# Editing a nanobody against an archaeal ribosomal subunit interface protein

The starting design is a 120-residue nanobody that sits across helices and neighbouring loops of its target, a ribosomal subunit interface protein from Archaea.

Target sequence: MPEEPLNDTLELGGSIVLSGFRAIDGASMVILKKVIGNYVKKMSERAEKFEQLALTVKSVHENENSKKFELNAKLVDNGKVFNSEFVDKNIFVAVDSALKKLESERFK

Starting design: EVQLVESGGGLVQPGGSLTLSCAASGFTVSKAIMAWYRQAPGKKRELVAGVFGSGVPIYMDSVKGRFTISRDNAKNSVYLQMNSLRAEDTAVYYCAAGRGSDEGQGFAYWGQGTLVTVSS

A model of the two together, with the target as the first chain:
């Protein structure tokens, strides 16, 4: 069961930390959690010692009519830290791309 | 202009199989998030399966192991293979798309739907 967030933080299963996702609607969060879960499963199978996956989203405005999501992803594997970032107007694309990039950073 | 055209719906017996197709135009499916939703009479539209630009598929628990979403980039199309169909799978099935350039959360484009009826 997820822990209640402190300071806009949500924990999933203790190994996955989501920050800044409070503004994302419930229907979208269902989809995102499944996407994140798939990546965690893949990375956990290949990791030396999977310790944490952390995702942080920030809303960024390019101008008055444009909003983007900045995704920062962090993997901690046996004390080693790997990071990625991706920016997109669509939250699903931003999360998926940041995680794909993170996976590539760790596993080639 | 973006268009999504579903096909492949029909009447099928319980335990049977169907393949739904979604032909896309006006954008490249490999650069989009694609999903299948369904809506049964009197119920809210619900996600069935999705595939993202990276090719990572997702499934709702009710269909996992029975349904397979796939993408054919050469035909600019997305498919939903439905096996072991049950009466509760009866619904109108919609293809939905979201592109990286679209603002917001979720899917901006929707097809007209194709009816799947699972009945004896």
């Amino acid at each position: 069961m997820p822990e209640e967030p402190l300071n806009d933080t949500l924990e999933l299963g203790g190994s996955i930390v989501l920050s800044g996702f409070r503004a994302i609607d419930g229907a979208s969060m269902v989809i995102l959690k499944k996407v994140i879960g798939n990546y965690v499963k893949k990375m956990s199978e290949r990791a030396e010692k999977f310790e944490q996956l952390a995702l942080t989203v920030k809303s960024v405005h390019e101008n008055e009519n444009s909003k983007k999501f900045e995704l920062n992803a962090k993997l901690v594997d046996n004390g080693k830290v790997f990071n990625s970032e991706f920016v997109d107007k669509n939250i699903f694309v931003a999360v998926d791309s940041a995680l794909k990039k993170l996976e590539s950073e760790r596993f080639k | 202009e973006v268009q999504l055209v579903e096909s492949g719906g029909g009447l099928v017996q319980p335990g049977g199989s169907l393949t739904l197709s979604c032909a896309a135009s006006g954008f490249t499916v490999s650069k989009a998030i694609m999903a299948w939703y369904r809506q049964a009479p009197g119920k809210k539209r619900e996600l069935v399966a999705g595939v993202f630009g990276s090719g990572v598929p997702i499934y709702m628990d009710s269909v996992k192991g029975r349904f397979t979403i796939s993408r054919d980039n050469a035909k600019n199309s997305v498919y939903l293979q439905m096996n072991s169909l049950r009466a509760e799978d009866t619904a109108v099935y919609y293809c939905a798309a979201g592109r990286g350039s679209d603002e917001g959360q979720g899917f901006a484009y929707w097809g007209q739907g194709t009816l799947v009826t699972v009945s004896s």

Numbering is sequential along each chain, with no antibody scheme. In the binder's CDR2 loop, Phe52 and Ile58 share a hydrophobic patch around target Ile31 and Val35, while Ser54 hydrogen-bonds to target Tyr39 and Asp96. Binder Ile33 and Phe107 meet target Phe92, framework Asp61 forms a salt bridge with target Lys34, and the CDR3 backbone runs past target Lys89 and Asn90.

All structures and outcomes here are computed, and none is measured in an experiment.

## Design 1

What do Y59E and G100D do to the starting design?

Prediction: The pair is expected to hurt. Binder Tyr59 originally grazes target Lys34, and Gly100 lies loosely beside target Asp88. The variant has no reliable placement. Repulsion between the new Asp100 and target Asp88 is plausible, but either edit could be responsible.

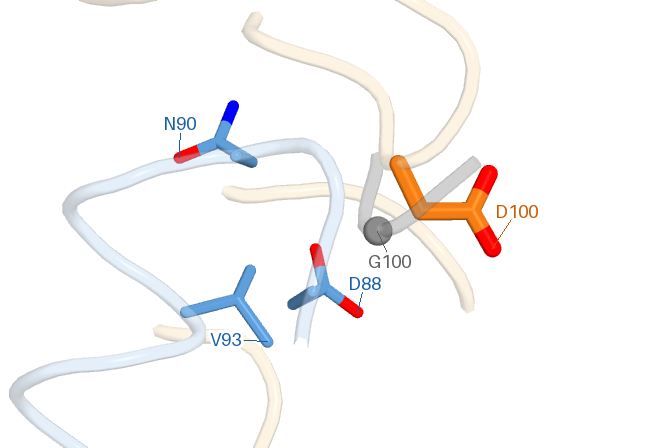
G100D is shown with the old residue in gray, the new one in orange, and target Asp88, Asn90 and Val93 in blue. Here and below, any dashes link polar atoms that lie close in one sampled model; a bond that most other predictions lack is treated as absent in the text.

## Design 2

How do V56F in CDR2 and G106D in CDR3 fare?

Prediction: They come out behind. Binder Val56 rests against target Asn38 and Tyr39, and the Gly106 backbone hydrogen-bonds to target Asn90. Larger side chains may disturb these sites, though the edited complex is too uncertain to show how.

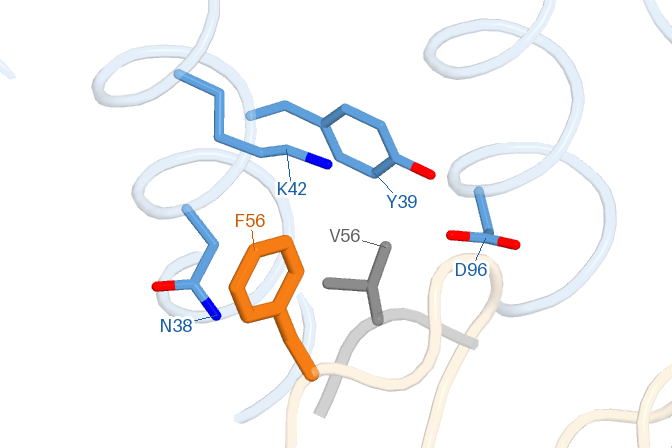
V56F is shown with target Asn38, Tyr39, Lys42 and Asp96.

## Design 3

What follows from I58N alone?

Prediction: Predicted binding is reduced. Binder Ile58 lies against target Ile31, Lys34 and Val35, and with asparagine the nanobody is no longer placed with confidence. A polar amide probably suits this largely greasy helix surface poorly.

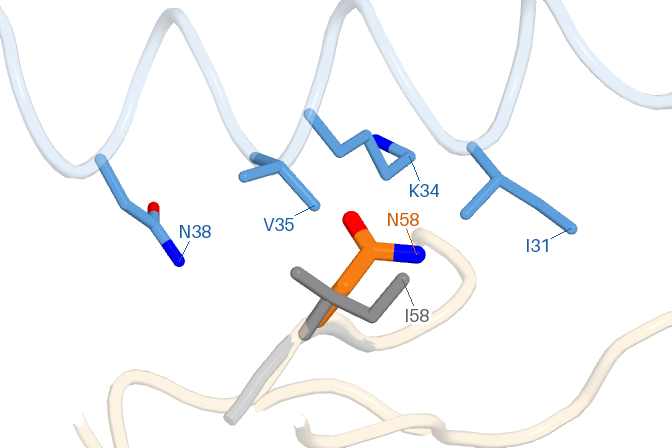
I58N is overlaid on the earlier pose, beside target Ile31, Lys34, Val35 and Asn38.

## Design 4

What is the effect of Y59P with D102Y?

Prediction: This is a predicted loss. Binder Tyr59 only brushes target Lys34, as Asp102 does target Lys89 and Asn90. These light contacts do not explain the result, and the new pose is uncertain. Proline might distort the binder's own backbone.

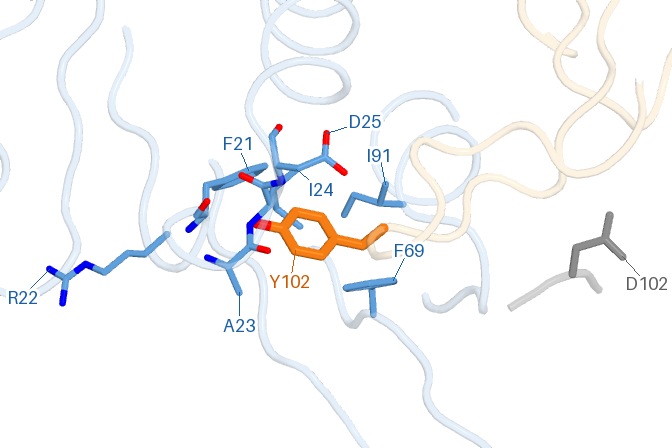
D102Y is overlaid on the earlier pose, near target Phe21 through Asp25, Phe69 and Ile91.

## Design 5

How does CDR3 respond to E103L and G104W?

Prediction: The design comes out behind. Binder Glu103 leans on target Lys89, and Gly104 bonds to that residue backbone to backbone. No dependable pose emerges after the edits. Glycine may allow a loop shape that tryptophan resists, although Leu103 could also contribute.

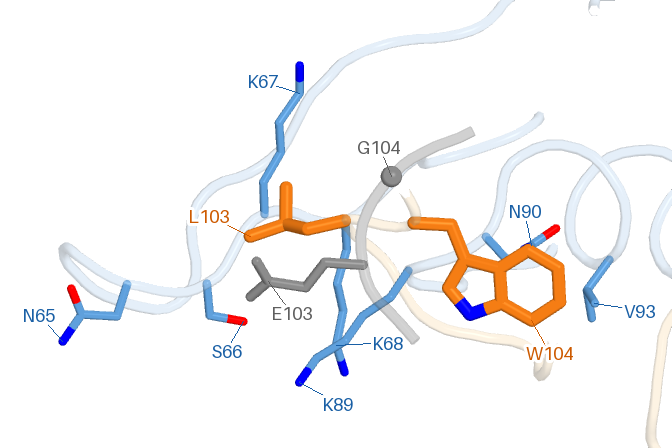
E103L and G104W are overlaid on the earlier pose, near target Asn65 through Lys68, Lys89 and Asn90.

## Design 6

What happens with I58M?

Prediction: It is expected to hurt. Methionine keeps the position hydrophobic, yet the variant cannot be placed reliably. Together with design 3, this suggests that target Ile31, Lys34 and Val35 favor isoleucine's branched shape as well as its nonpolar character.

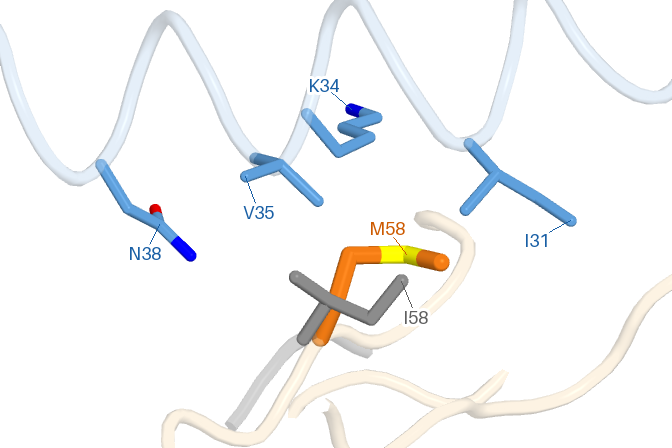
I58M is shown with target Ile31, Lys34, Val35 and Asn38.

## Design 7

How do G100S and S101G compare with the starting design?

Prediction: They give a large predicted gain, and both are carried forward. These CDR3 positions previously only skimmed the target. Now the Ser100 hydroxyl and the Gly101 backbone hydrogen-bond to target Asp88, plausibly anchoring the loop, though neither edit can be credited alone. CDR2 also adjusts, with the Gly53 backbone replacing Ser54 as the partner of target Asp96.

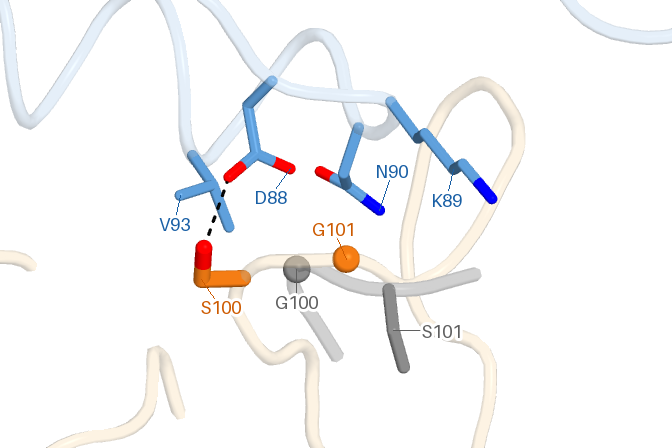
G100S and S101G are shown with target Asp88, Lys89, Asn90 and Val93.

## Design 8

What do F52I and S100R do to the best design so far?

Prediction: Predicted binding is greatly reduced. Binder Ile52 keeps the ring's contacts with target Ile31, Val35 and Phe92 but does not reach Asp96. Arg100 lies against target Val93, giving up serine's bond to Asp88. Losing that anchor may matter, but the edits are not separated.

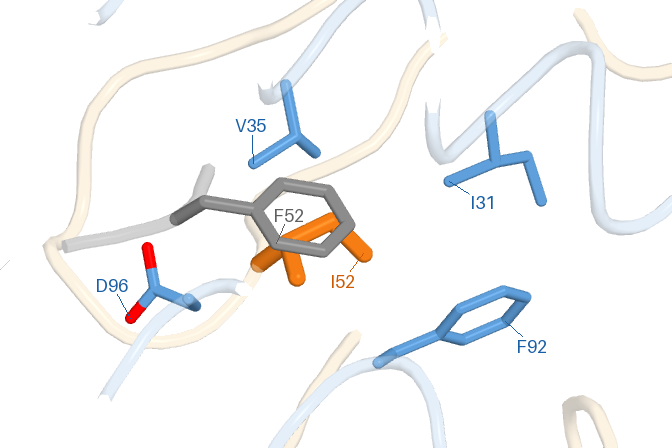
F52I is shown with target Ile31, Val35, Phe92 and Asp96.

## Design 9

What about F52L and S100W at the same positions?

Prediction: They come out far behind, with no trustworthy pose. The edits remove the binder's ring between target Ile31, Val35, Phe92 and Asp96, along with the hydroxyl that bonds to target Asp88. Tryptophan may be too bulky for serine's place.

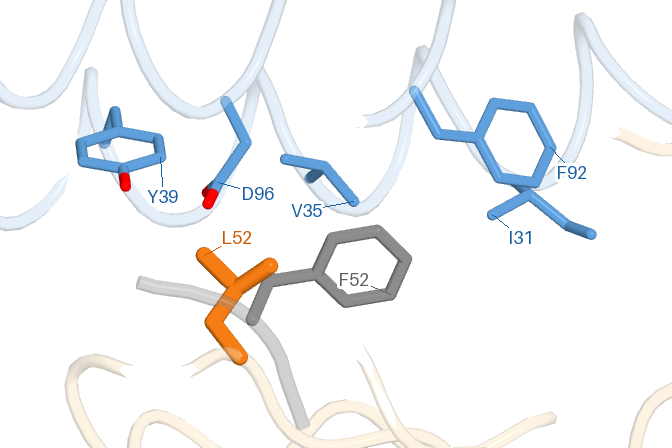
F52L is overlaid on the earlier pose, among target Ile31, Val35, Tyr39, Phe92 and Asp96.

## Design 10

What does G53I do in CDR2?

Prediction: It is expected to help, and it is kept. Binder Ile53 retains glycine's backbone hydrogen bond to target Asp96 and adds packing against target Val93, probably covering unused hydrophobic surface. Binder Ser54 regains its bonds to Asp96, although Asp102 loses a backbone bond to target Asn90.

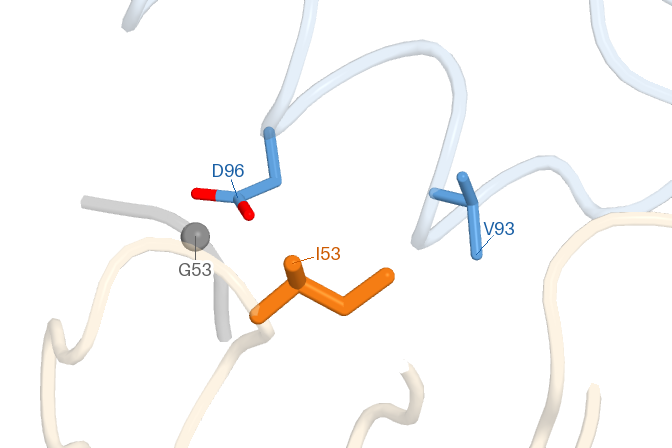
G53I is shown with target Val93 and Asp96, the old binder overlaid on the new pose.

## Design 11

How do I53L and G106H fare together?

Prediction: The result is a large predicted loss. Binder Leu53 packs against target Asp96 instead of Val93, and neighbouring Ser54 loses its hydrogen bonds to target Tyr39 and Asp96. His106 makes a backbone bond to target Asn90, which glycine only grazes in the best design so far. The disturbed CDR2 network is a plausible cause, but histidine may share the blame.

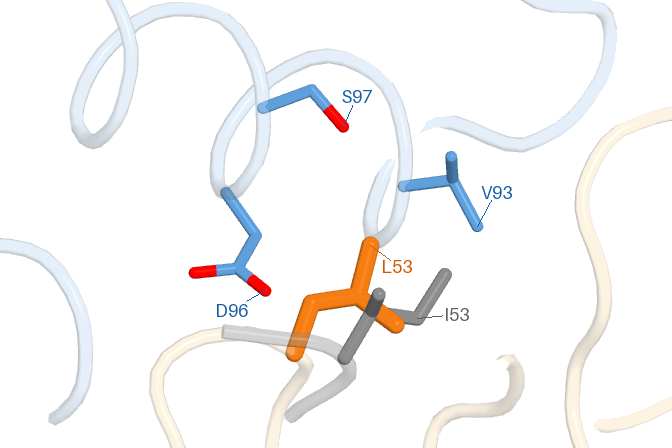
I53L is shown with target Val93, Asp96 and Ser97.

## Design 12

What follows from F52M with P57I?

Prediction: Predicted binding is improved, and both edits join the best design so far. Binder Met52 keeps contact with target Val35 and Asp96 but lets go of Ile31 and Phe92. Ile57 merely brushes target Asn38, where proline made a backbone hydrogen bond. These sparser contacts do not explain the gain.

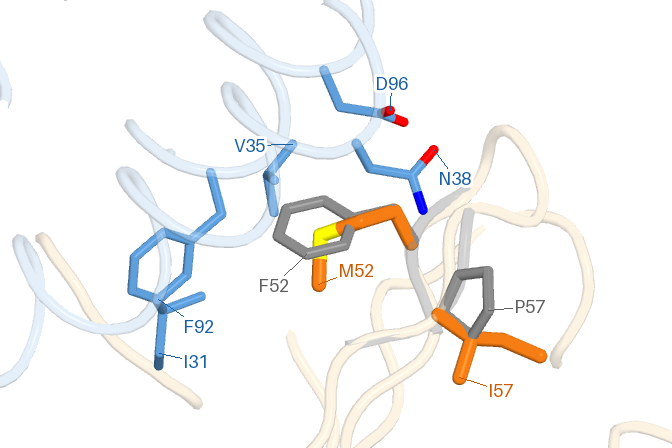
F52M and P57I are shown with target Ile31, Val35, Asn38, Phe92 and Asp96.

## Design 13

What is the effect of Q105F and F107L?

Prediction: The pair is expected to hurt. Binder Phe105 still meets target Ile24 and Ile91 and adds Phe69, but it cannot make glutamine's hydrogen bonds to the backbone of target Ala23 and Asp25. Leu107 stays against target Phe92, now without an aromatic ring. Either sacrifice could matter.

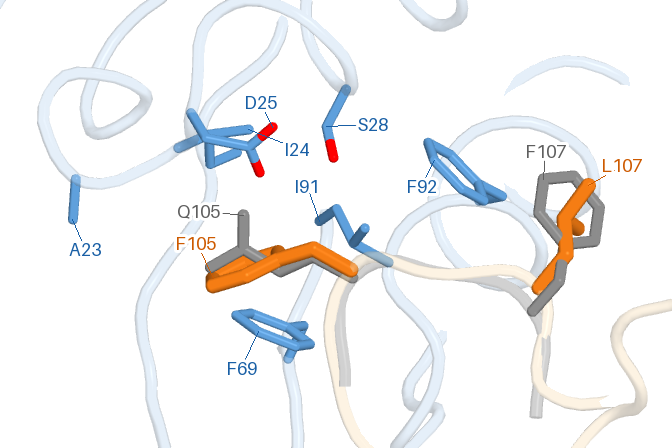
Q105F and F107L are shown with target Ala23, Ile24, Asp25, Ser28, Phe69, Ile91 and Phe92.

## Design 14

What if Q105F is paired with M52F?

Prediction: Predicted binding is about unchanged, and neither edit is kept. Binder Phe52 recovers contact with target Ile31 and Phe92, while Phe105 again trades hydrogen bonds for target Phe69. The edits may each be neutral or may cancel, so the loss in design 13 cannot be firmly assigned to F107L.

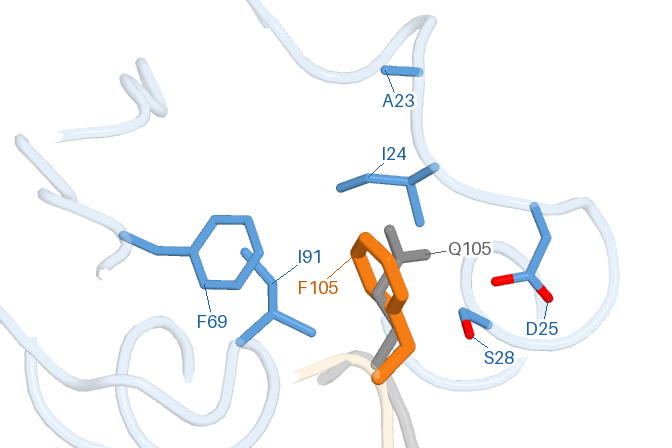
Q105F is shown with target Ala23, Ile24, Asp25, Ser28, Phe69 and Ile91.

## Design 15

How do S54G and G106I compare with the best design so far?

Prediction: They come out behind. Without its hydroxyl, binder position 54 keeps only a backbone bond to target Asp96 and loses target Tyr39 and Lys100. Ile106 adds packing against target Ser28 and Phe92, but nearby Gly104 loses its backbone bonds to target Lys89 and Ile91. The added packing apparently cannot repay the lost polar contacts.

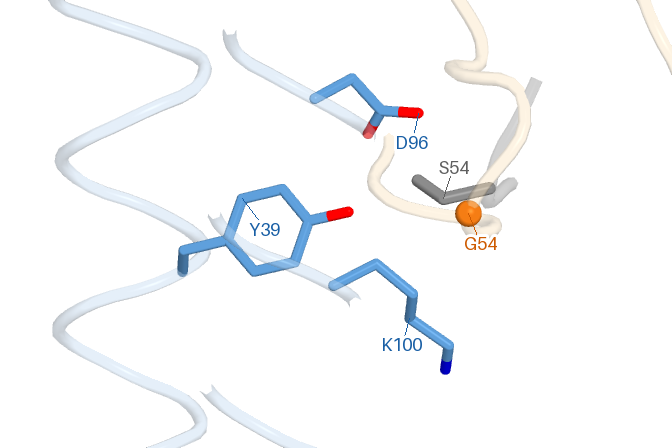
S54G is shown with target Tyr39, Asp96 and Lys100.

## Design 16

What does I53Y do alone?

Prediction: It brings a predicted loss. Binder Tyr53 makes a backbone hydrogen bond to target Asp96 but lacks isoleucine's packing against target Val93. Glycine and leucine lack it too, suggesting that isoleucine's branch close to the backbone fits this spot.

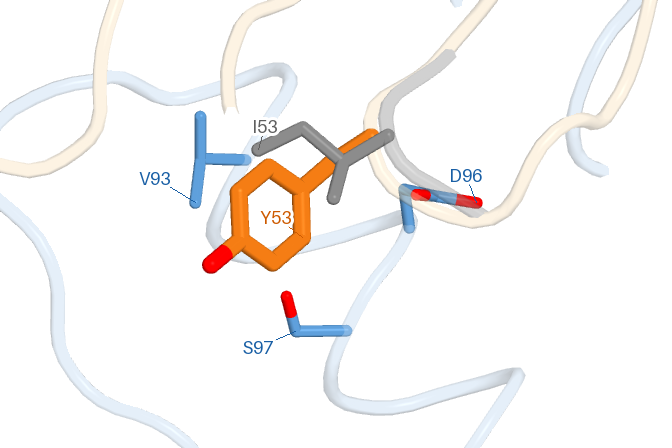
I53Y is shown with target Val93, Asp96 and Ser97.

## Design 17

What happens with G98Y and S100F?

Prediction: Predicted binding is sharply reduced. Binder Tyr98 reaches target Phe92, whereas glycine only skimmed Asn90, but Phe100 finds no consistent partner. Binder positions 100 and 101 both lose their bonds to target Asp88, and Glu103 and Gly104 lose theirs to the backbone of target Lys67 and Ile91. The added bulk seems to unseat CDR3.

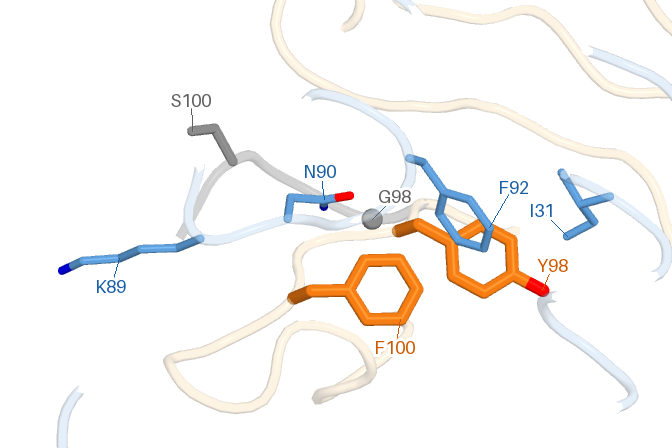
G98Y and S100F are shown with target Ile31, Lys89, Asn90 and Phe92, the old binder overlaid on the new pose.

## Design 18

How do V56R and G106L fare?

Prediction: They are expected to hurt. Where valine rested on target Asn38 and Tyr39, binder Arg56 hydrogen-bonds to Asn38, lies along Tyr39 and Lys42, and forms a salt bridge with the target's Glu103. However, Leu106 loses glycine's backbone bond to target Asn90, and CDR3 also loses bonds to target Lys67 and Ile91 while making others. That rearrangement may outweigh the new contacts.

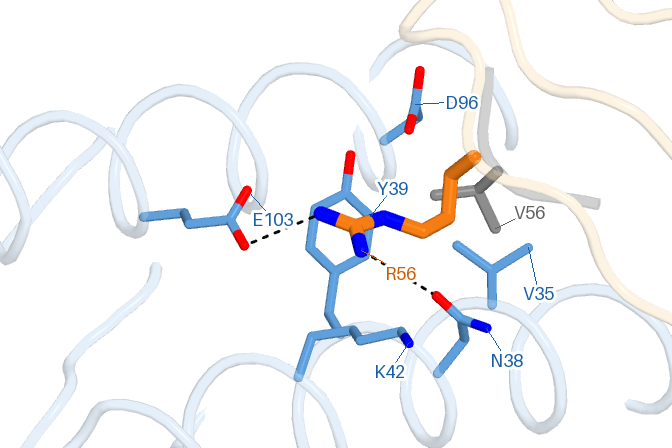
V56R is shown with target Val35, Asn38, Tyr39, Lys42, Asp96 and Glu103.

## What this target wants from a binder

The best design overall is design 12, which carries F52M, G53I, P57I, G100S and S101G. It comes out far ahead of the start in the prediction, with a confidently modelled interface.

Final design: EVQLVESGGGLVQPGGSLTLSCAASGFTVSKAIMAWYRQAPGKKRELVAGVMISGVIIYMDSVKGRFTISRDNAKNSVYLQMNSLRAEDTAVYYCAAGRSGDEGQGFAYWGQGTLVTVSS

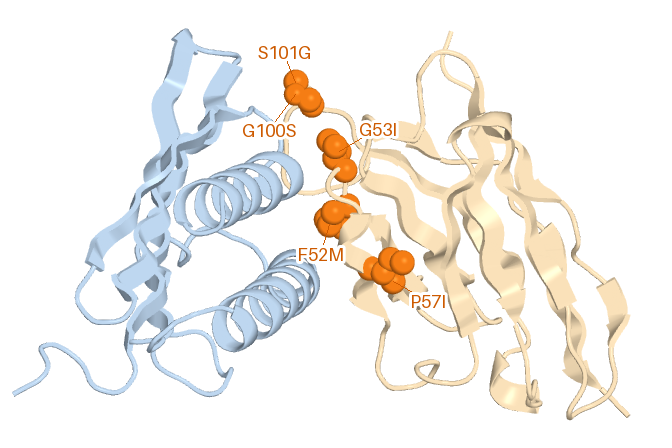
The final complex is shown with the target in pale blue, the binder in pale orange, and side chains that differ from the start as orange spheres.

In CDR2, the predictions favor hydrophobic side chains of a particular shape: isoleucine at 53 against target Val93, and isoleucine at 58 against target Ile31, Lys34 and Val35. These preferences are the best supported, because single edits test them. Position 52 appears to accept methionine or phenylalanine, and a small hydroxyl at 54 suits target Tyr39 and Asp96.

In CDR3, they favor small residues that let the loop hydrogen-bond closely: Ser100 and Gly101 at target Asp88, and Gly104 and Gly106 along target Lys89 to Ile91. Binder Gln105 supplies an amide to the target backbone and Phe107 covers target Phe92, although the need for each is less certain.

The predictions argue against bulky or charged residues at binder position 100 and against replacing the glycines at 104 and 106, with the caution that these edits always come paired with another. Extra packing is generally not expected to help when it costs the hydrogen bonds that hold the loops against this target.